# Mutating a minibinder against an ASCH domain-containing protein

The target is an ASCH domain-containing protein from Candidatus Levybacteria.

Target sequence: MHYLLHLPERPFRSIKKGTKKAEGRVFRNTTPYHEMKSGDTITFVNEDTEEKMDVDVLFVHHYPDARKMLVVEGVENISSYGGTIEESIKRYNSFTNYKENIPKYGIYAIGVKPIVKK

Starting binder: SKMTLEEALKQAASFIEFHFEQLERIAKLNGGKLTDEDIEEAAKFIVNYARDTLKLVAGEIEDDEDEQ

Structure prediction before any mutation:
């Protein structure tokens, strides 16, 4: 299966460099993250530059809240902004609908790896 | 466009399967055991997803926007 998702420049760049290994997302009707599986692909579109990058999906994990996700996956693997777990939780809760929807549906950690062509 | 009942049933079934797989993963990490909290959280998420998907089909709520 192939998906199209958007990212701001900073997380986009971190995935491309390989420092950010997972993307955190909350459930949406139009993008059923629970159906993603290892072997699927994503095209990320940079919201700021329109640059595109294809990645492999390595796993999809689910957590009841952002803290559990950050602890188990590792803040360094999922956050591109640095800082503490508390700062990252606050950031997730600042995104449109995340504060309301994380308690309802939990949060997904989507393991990703850039597809490198030679 | 508006989700059909058939699409909603297929998605709900896949959502239930996904959460059972996640419980299996958690159990393996915990020496083959699940806590009551793990079970109750998974049940809560399954119920919330199923209820809201049915509301979408019934027209009681609207689909998400196409972009974030």
């Amino acid at each position: 299966m192939h998906y199209l998702l958007h990212l701001p420049e900073r997380p986009f760049r971190s995935i491309k460099k390989g420092t950010k290994k997972a993307e955190g997302r909350v459930f949406r009707n139009t993008t059923p993250y629970h159906e993603m599986k290892s072997g699927d692909t994503i095209t990320f579109v940079n919201e700021d530059t329109e640059e595109k990058m294809d990645v492999d999906v390595l796993f999809v994990h689910h957590y009841p809240d952002a803290r559990k996700m950050l602890v188990v996956e590792g803040v360094e693997n999922i956050s591109s902004y640095g800082g503490t777990i508390e700062e990252s939780i606050k950031r997730y809760n600042s995104f449109t609908n995340y504060k309301e929807n994380i308690p309802k549906y939990g949060i997904y950690a989507i393991g990703v790896k850039p597809i490198v062509k030679k | 466009s508006k989700m059909t009942l058939e699409e909603a049933l297929k998605q709900a079934a896949s959502f239930i399967e996904f959460h059972f797989e996640q419980l299996e993963r958690i159990a393996k990490l915990n020496g083959g055991k699940l806590t009551d909290e793990d079970i109750e959280e998974a049940a809560k998420f399954i119920v919330n997803y199923a209820r809201d998907t049915l509301k979408l089909v019934a027209g009681e709520i609207e689909d998400d926007e196409d972009e974030q």

All structures and outcomes described here are computed predictions, with no laboratory measurement behind them.

## Phe15→Pro and Glu41→Asn

The first candidate, Phe15→Pro with Glu41→Asn, is predicted to strengthen binding and becomes the best design so far. On the binder's first helix, proline rests against target His34 as phenylalanine did. On the second, Asn41 only grazes target Pro64, where glutamate sat closer. Hydrogen bonds to target His34 and Glu35 disappear, so the contacts do not explain the gain.

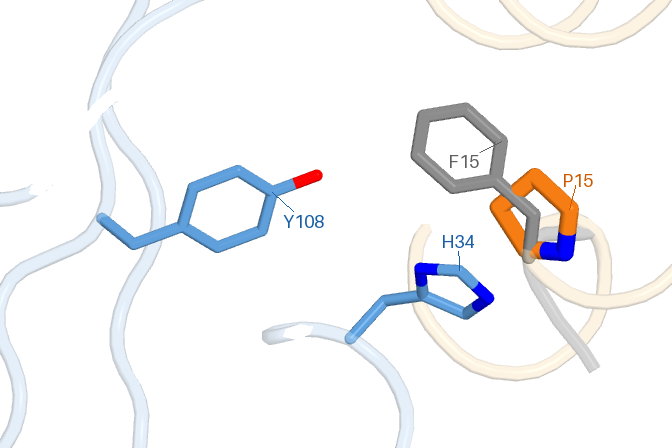
Phe15→Pro near target His34 and Tyr108, with the old side chain gray, the new one orange and target residues blue. These views use one predicted model apiece and draw its polar contacts as dashes; a bond that most other predictions lack is treated as absent in the text.

## Ala12→Ile and Tyr49→Val

With Ala12→Ile and Tyr49→Val, computed binding goes down sharply. Ala12, on the first helix, has no lasting target contact, while Tyr49, on the second, lies against target Phe27 and His34. The candidate cannot be placed reliably on the target, leaving the cause open.

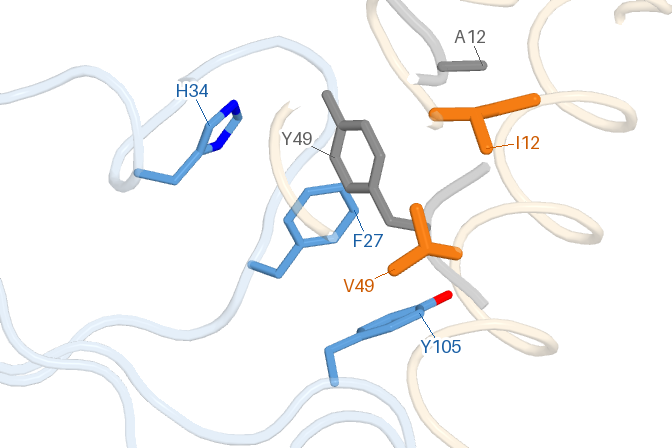
Tyr49→Val and Ala12→Ile, with target Phe27, His34 and Tyr105.

## Arg25→His, Asn48→Tyr and Leu56→Asp

Predicted binding is far weaker with these three mutations. Beforehand, binder Arg25 reaches from the first helix to target His61 and Tyr63. On the second helix, Asn48 hydrogen-bonds to the backbone of target Lys104, and Leu56 skims target Asn29. A shorter histidine or bulkier tyrosine could disrupt these polar contacts, but no dependable complex emerges to confirm it.

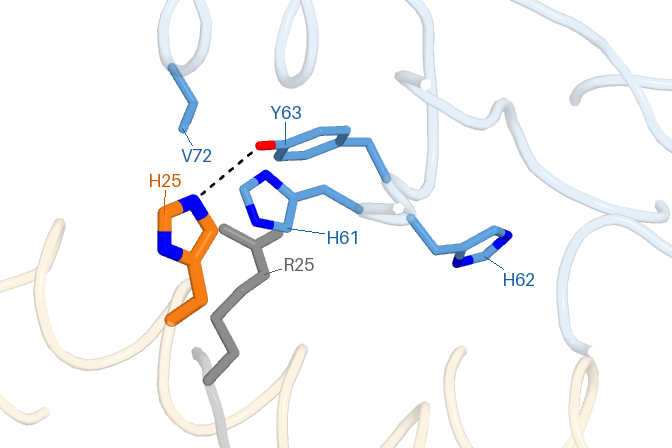
Arg25→His beside target His61, His62 and Tyr63.

## Arg25→Glu, Phe45→Gly and Asn48→Glu

This combination is computed to be highly unfavorable, and its binding geometry is uncertain. Glycine removes the second-helix ring that nestles among target His62, Pro64 and Lys104 through Gly106, and it also tends to destabilize helices. That could be costly, though the new negative charges may contribute too.

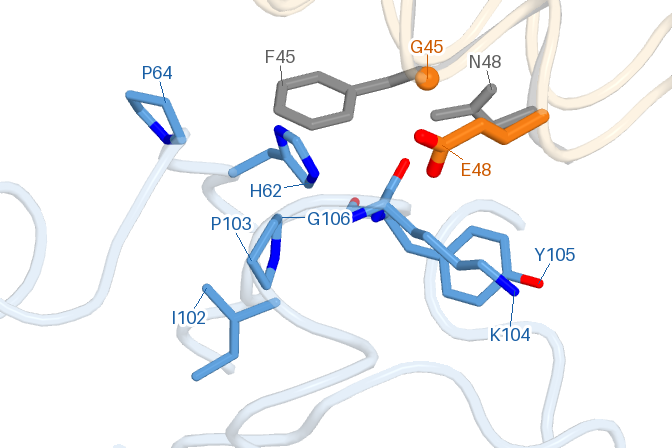
Phe45→Gly and Asn48→Glu overlaid on the earlier design's pose, near target His62, Pro64, Lys104 and Tyr105.

## Ser14→Gln, Arg25→Lys and Asp52→Phe

Together, these mutations are predicted to weaken binding greatly. Phenylalanine cannot reproduce the salt bridge from second-helix Asp52 to target Lys104, or its hydrogen bond to target Tyr105. The other mutations alter the reach of side chains that meet target His34 and Tyr63. Without a trustworthy structure, the replacements' contacts are unknown.

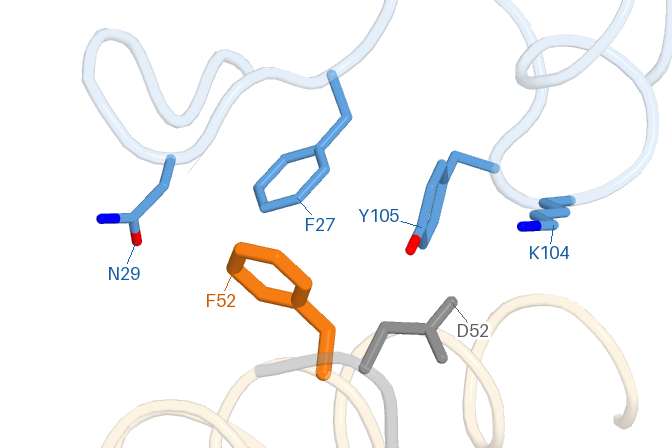
Asp52→Phe among target Phe27, Asn29, Lys104 and Tyr105.

## Pro15→Tyr, His19→Gln and Tyr49→Val

Computed binding goes up, and all three mutations join the best design so far. Tyr15 stays against target His34 and adds a backbone hydrogen bond to it, while Gln19 turns a packing contact with target His62 into a hydrogen bond. Val49 keeps target Phe27 as a neighbor and trades His34 for Tyr105. Removing proline may also steady the first helix, though no mutation can be credited alone.

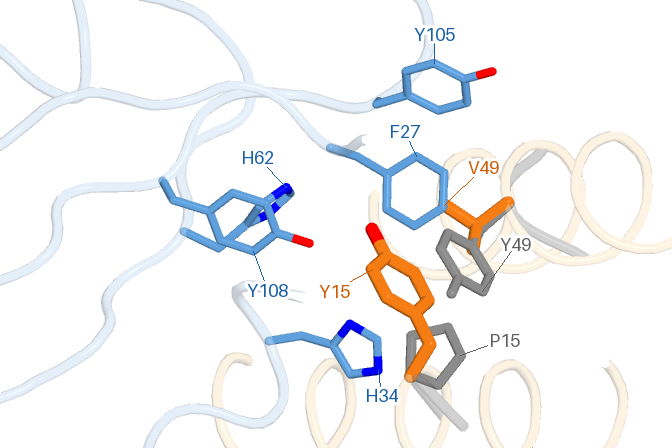
Tyr49→Val and Pro15→Tyr, with target Phe27, His34, His62 and Tyr105.

## Arg25→Leu, Glu65→Asn and Glu67→Asp

Here predicted binding is much weaker. In the best design so far, binder Arg25 hydrogen-bonds to target His61 and Tyr63 and pairs with the charge of target Glu73. Leucine keeps none of this, a likely reason for the drop. In the binder's tail, Asn65 makes a backbone hydrogen bond to target Arg28, which Asp67 merely brushes.

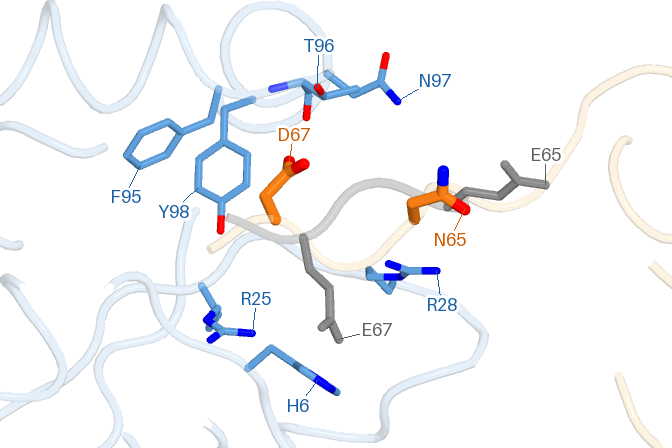
Glu67→Asp and Glu65→Asn, with the target's His6, Arg25 and Arg28.

## Gln22→Asn and Val49→Met

Gln22→Asn with Val49→Met leaves computed binding essentially unchanged, and neither is kept. On the first helix, the shorter Asn22 retains a hydrogen bond to the target backbone at His62 but loses the one at Val60. Met49 meets target Phe27 and Tyr105 just as valine does, suggesting some latitude in hydrophobic shape.

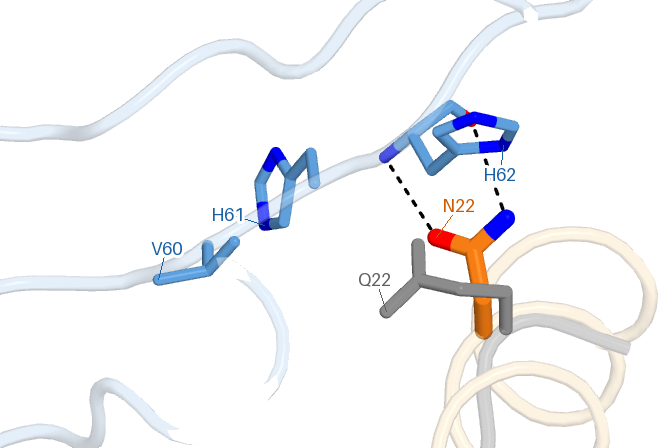
Gln22→Asn alongside target Val60, His61 and His62.

## Ala12→Ile, Tyr15→Phe and Leu56→Ala

Predicted binding is about the same, so the best design so far stands. Phe15 preserves tyrosine's contacts with target His34, suggesting the hydroxyl is dispensable. Ile12 finds no stable partner, and Ala56 draws back from target Asn29. Both Ile12 and Val49 are tolerated here, so their poor showing earlier may reflect the surrounding sequence, perhaps binder Pro15.

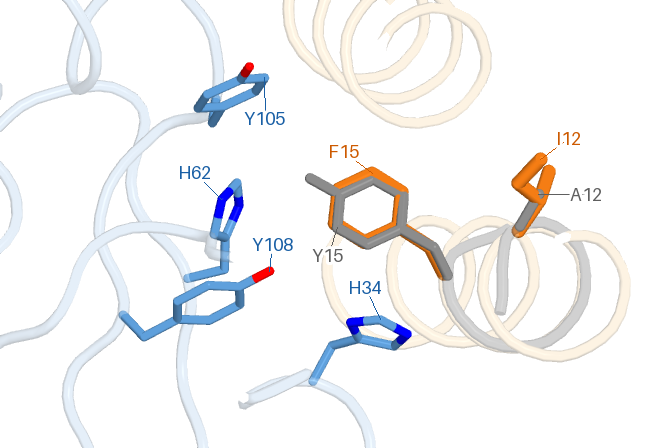
Tyr15→Phe and Ala12→Ile, with target His34, His62, Tyr105 and Tyr108.

## Gln11→Arg, Asp52→Tyr and Thr53→Ser

This set is computed to be favorable and is carried forward into the best design so far. Where first-helix Gln11 simply leaned on target His34, arginine also reaches target Pro32, hydrogen-bonds to Asn29 and forms a salt bridge with Glu35. Tyr52 exchanges aspartate's polar links to target Lys104 and Tyr105 for packing against Phe27 and Asn29.

Ser53 loses threonine's hydrogen bond to target Asn29, but the binder's tail gains contacts with target Leu5, Asn29 and Thr30. A fuller grip on the Asn29 loop plausibly outweighs the losses.

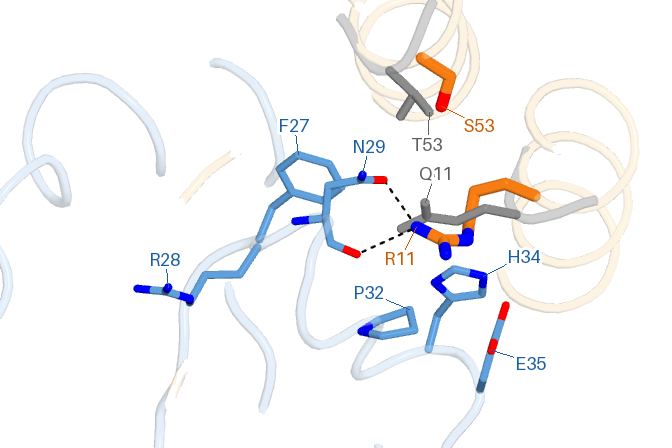
Gln11→Arg and Thr53→Ser, with target Asn29, Pro32, His34 and Glu35.

## Tyr52→Leu, Asp64→Asn and Glu65→Trp

Computed binding goes down for this candidate. Leu52 holds on to target Phe27 but not Asn29. In the tail, Asn64 loses already faint contacts, and Trp65 lies against target Asn101, giving up backbone hydrogen bonds to target Arg28 and Thr30. Binder Glu67 also loses its salt bridge to the target's Arg25, so a displaced tail may share the blame.

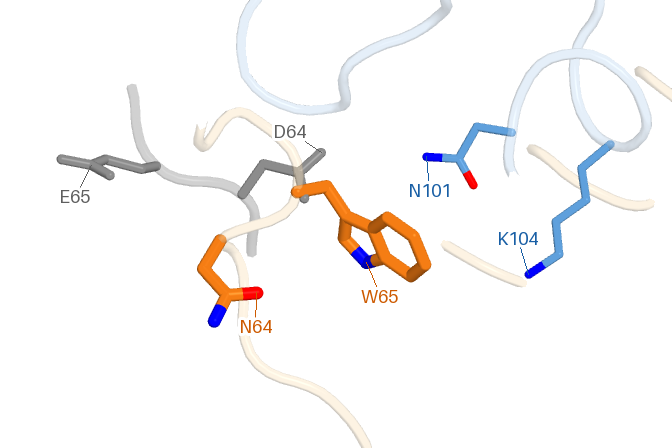
Glu65→Trp and Asp64→Asn near target Asn101 and Lys104, with the old binder overlaid on the new pose.

## Tyr52→Asp and Glu67→Ala

Pairing Tyr52→Asp with Glu67→Ala is predicted to weaken binding substantially. Asp52 regains its links to target Lys104 and Tyr105 at the expense of tyrosine's packing. Ala67 makes a backbone hydrogen bond to target Arg28 but lacks glutamate's contacts with the target's Leu5, Arg25 and Tyr33. Since aspartate served in earlier leading designs, the missing glutamate is a reasonable suspect, though it is not tested alone.

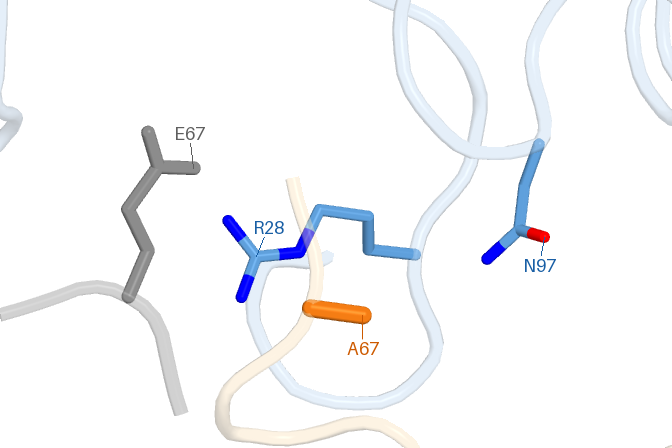
Glu67→Ala near target Arg28 and Asn97, with the old binder superimposed on the new pose.

## Arg11→Leu, Asp63→Ala and Gln68→Ser

Predicted binding is weaker after these mutations. Leu11 cannot supply arginine's hydrogen bonds to target Asn29 or its salt bridge to Glu35, and Ala63 drops the tail's hydrogen bond to that same asparagine. Ser68 stays beside target His6 and adds a hydrogen bond to target Glu47, apparently too little to compensate.

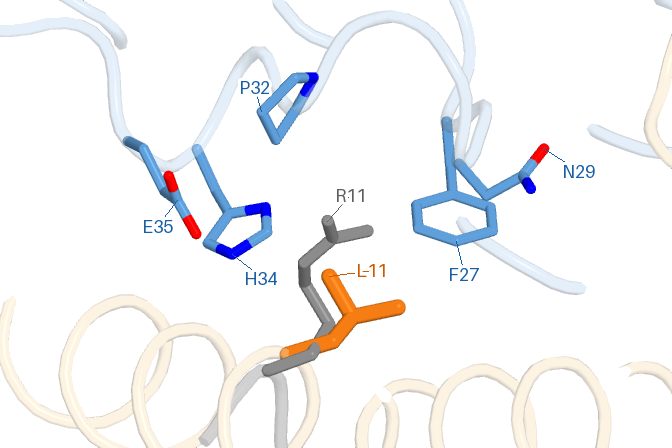
Arg11→Leu, with target Phe27, Asn29, His34 and Glu35.

## Met3→Asn, Gln22→His and Tyr52→Ser

Computed binding goes down steeply. His22 still touches target His62 but lacks glutamine's hydrogen bonds to that strand's backbone. Ser52 hydrogen-bonds to target Asn29 and meets Tyr105 while leaving Phe27, and binder Arg11 loses its salt bridge. These changes probably matter more than Met3, near the binder's N-terminus, whose contact was marginal.

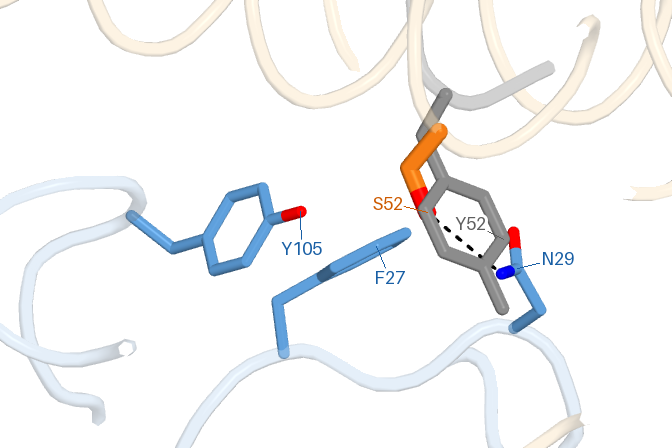
Tyr52→Ser among target Phe27, Asn29 and Tyr105.

## Phe18→Gln, Gln22→Tyr and Asp64→Tyr

This trio is computed to be strongly unfavorable. First-helix Phe18 fits among target His34, Val60, His62 and Tyr108, and glutamine gains hydrogen bonds there but lets go of Val60 and His62. Tyr22 lies along target His62 through Pro64 without bonding to the backbone. Although Tyr64 hydrogen-bonds to target Phe27 and Asn101, the new polar contacts seem a poor trade for the original fit.

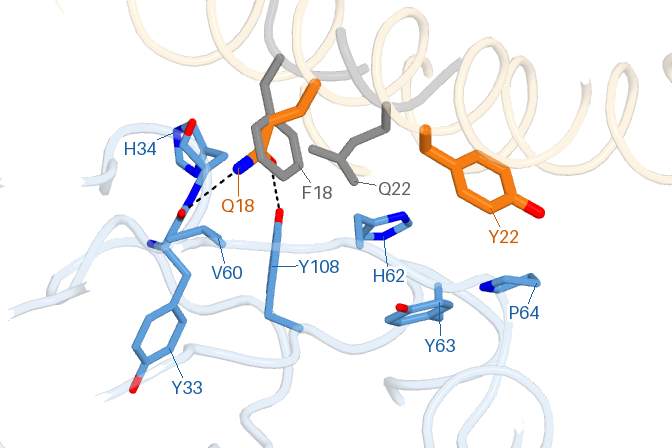
Phe18→Gln and Gln22→Tyr, with target His34, Val60, His62 and Tyr108.

## Arg11→Lys, Arg25→Val and Asp66→Asn

With these substitutions, predicted binding is far weaker. Lys11 keeps the hydrogen bonds to target Asn29 but, despite its charge, misses Glu35. Val25 abandons target His61, Tyr63 and Glu73. Tail position 66 remains peripheral, which points toward the loss of one or both arginines.

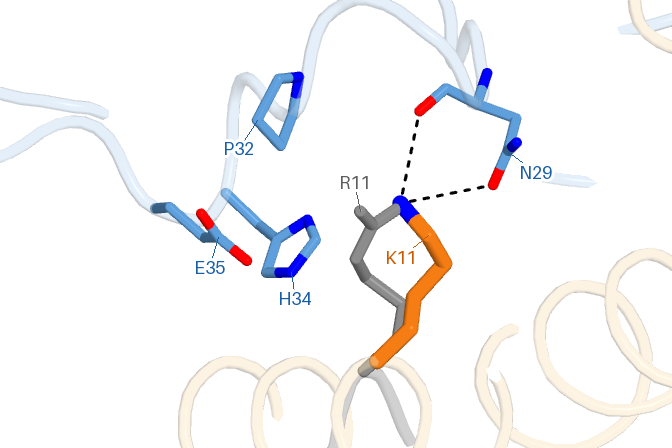
Arg11→Lys near target Asn29, Pro32, His34 and Glu35.

## Phe18→Trp, Val49→Ile and Glu67→Asp

These mutations are predicted to weaken binding by a wide margin, even though each preserves chemical class. Ile49 keeps valine's partners, but the larger Trp18 loses target Val60, and nearby binder Ser14 and Gln22 shed hydrogen bonds. The shorter Asp67 bonds to target His6 instead of the target's Arg25 and Tyr33. Side-chain size at 18, reach at 67, or both appear to matter.

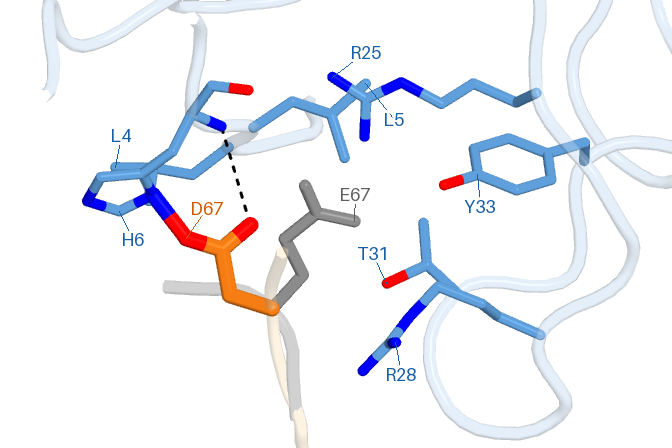
Glu67→Asp, with the target's Leu5, His6, Arg25 and Tyr33.

## What this target wants from a binder

The best design overall is the candidate that introduces Gln11→Arg, Asp52→Tyr and Thr53→Ser. Relative to the start, it also carries Phe15→Tyr, His19→Gln, Glu41→Asn and Tyr49→Val. Its predicted binding is far stronger than the starting binder's, and its interface is modelled with confidence.

Final binder: SKMTLEEALKRAASYIEFQFEQLERIAKLNGGKLTDEDIENAAKFIVNVARYSLKLVAGEIEDDEDEQ

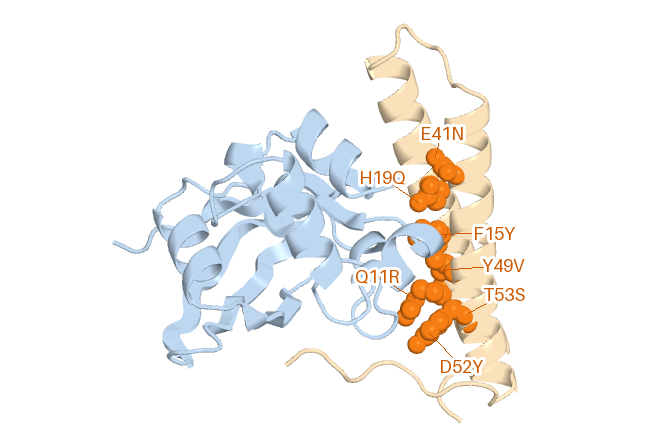
The final complex, with the target pale blue, the binder pale orange and side chains that differ from the start as orange spheres.

On the binder's first helix, the predictions favor an aromatic center flanked by long polar side chains. Phe18 sits between target His34 and His62, with tyrosine or phenylalanine at 15. Ser14 and Gln19 supply hydrogen bonds, and an amide at 22 engages the backbone of the target strand. Arginines at 11 and 25 reach target Glu35 and Glu73, respectively.

On the second helix, they favor Phe45 and Asn48 against the target's Lys104 region, a hydrophobic residue such as valine or methionine at 49, and Tyr52 against target Phe27 and Asn29. In the tail, they favor Asp63 beside target Asn29 and a glutamate at 67 that reaches the target's Arg25.

Because the mutations come in groups, these individual preferences remain inferences. The predictions argue against replacing the binder's Arg11 or Arg25, altering Phe18, putting a ring at 22, removing the rings at 45 or 52, or shortening Glu67, even when the replacement makes new hydrogen bonds of its own.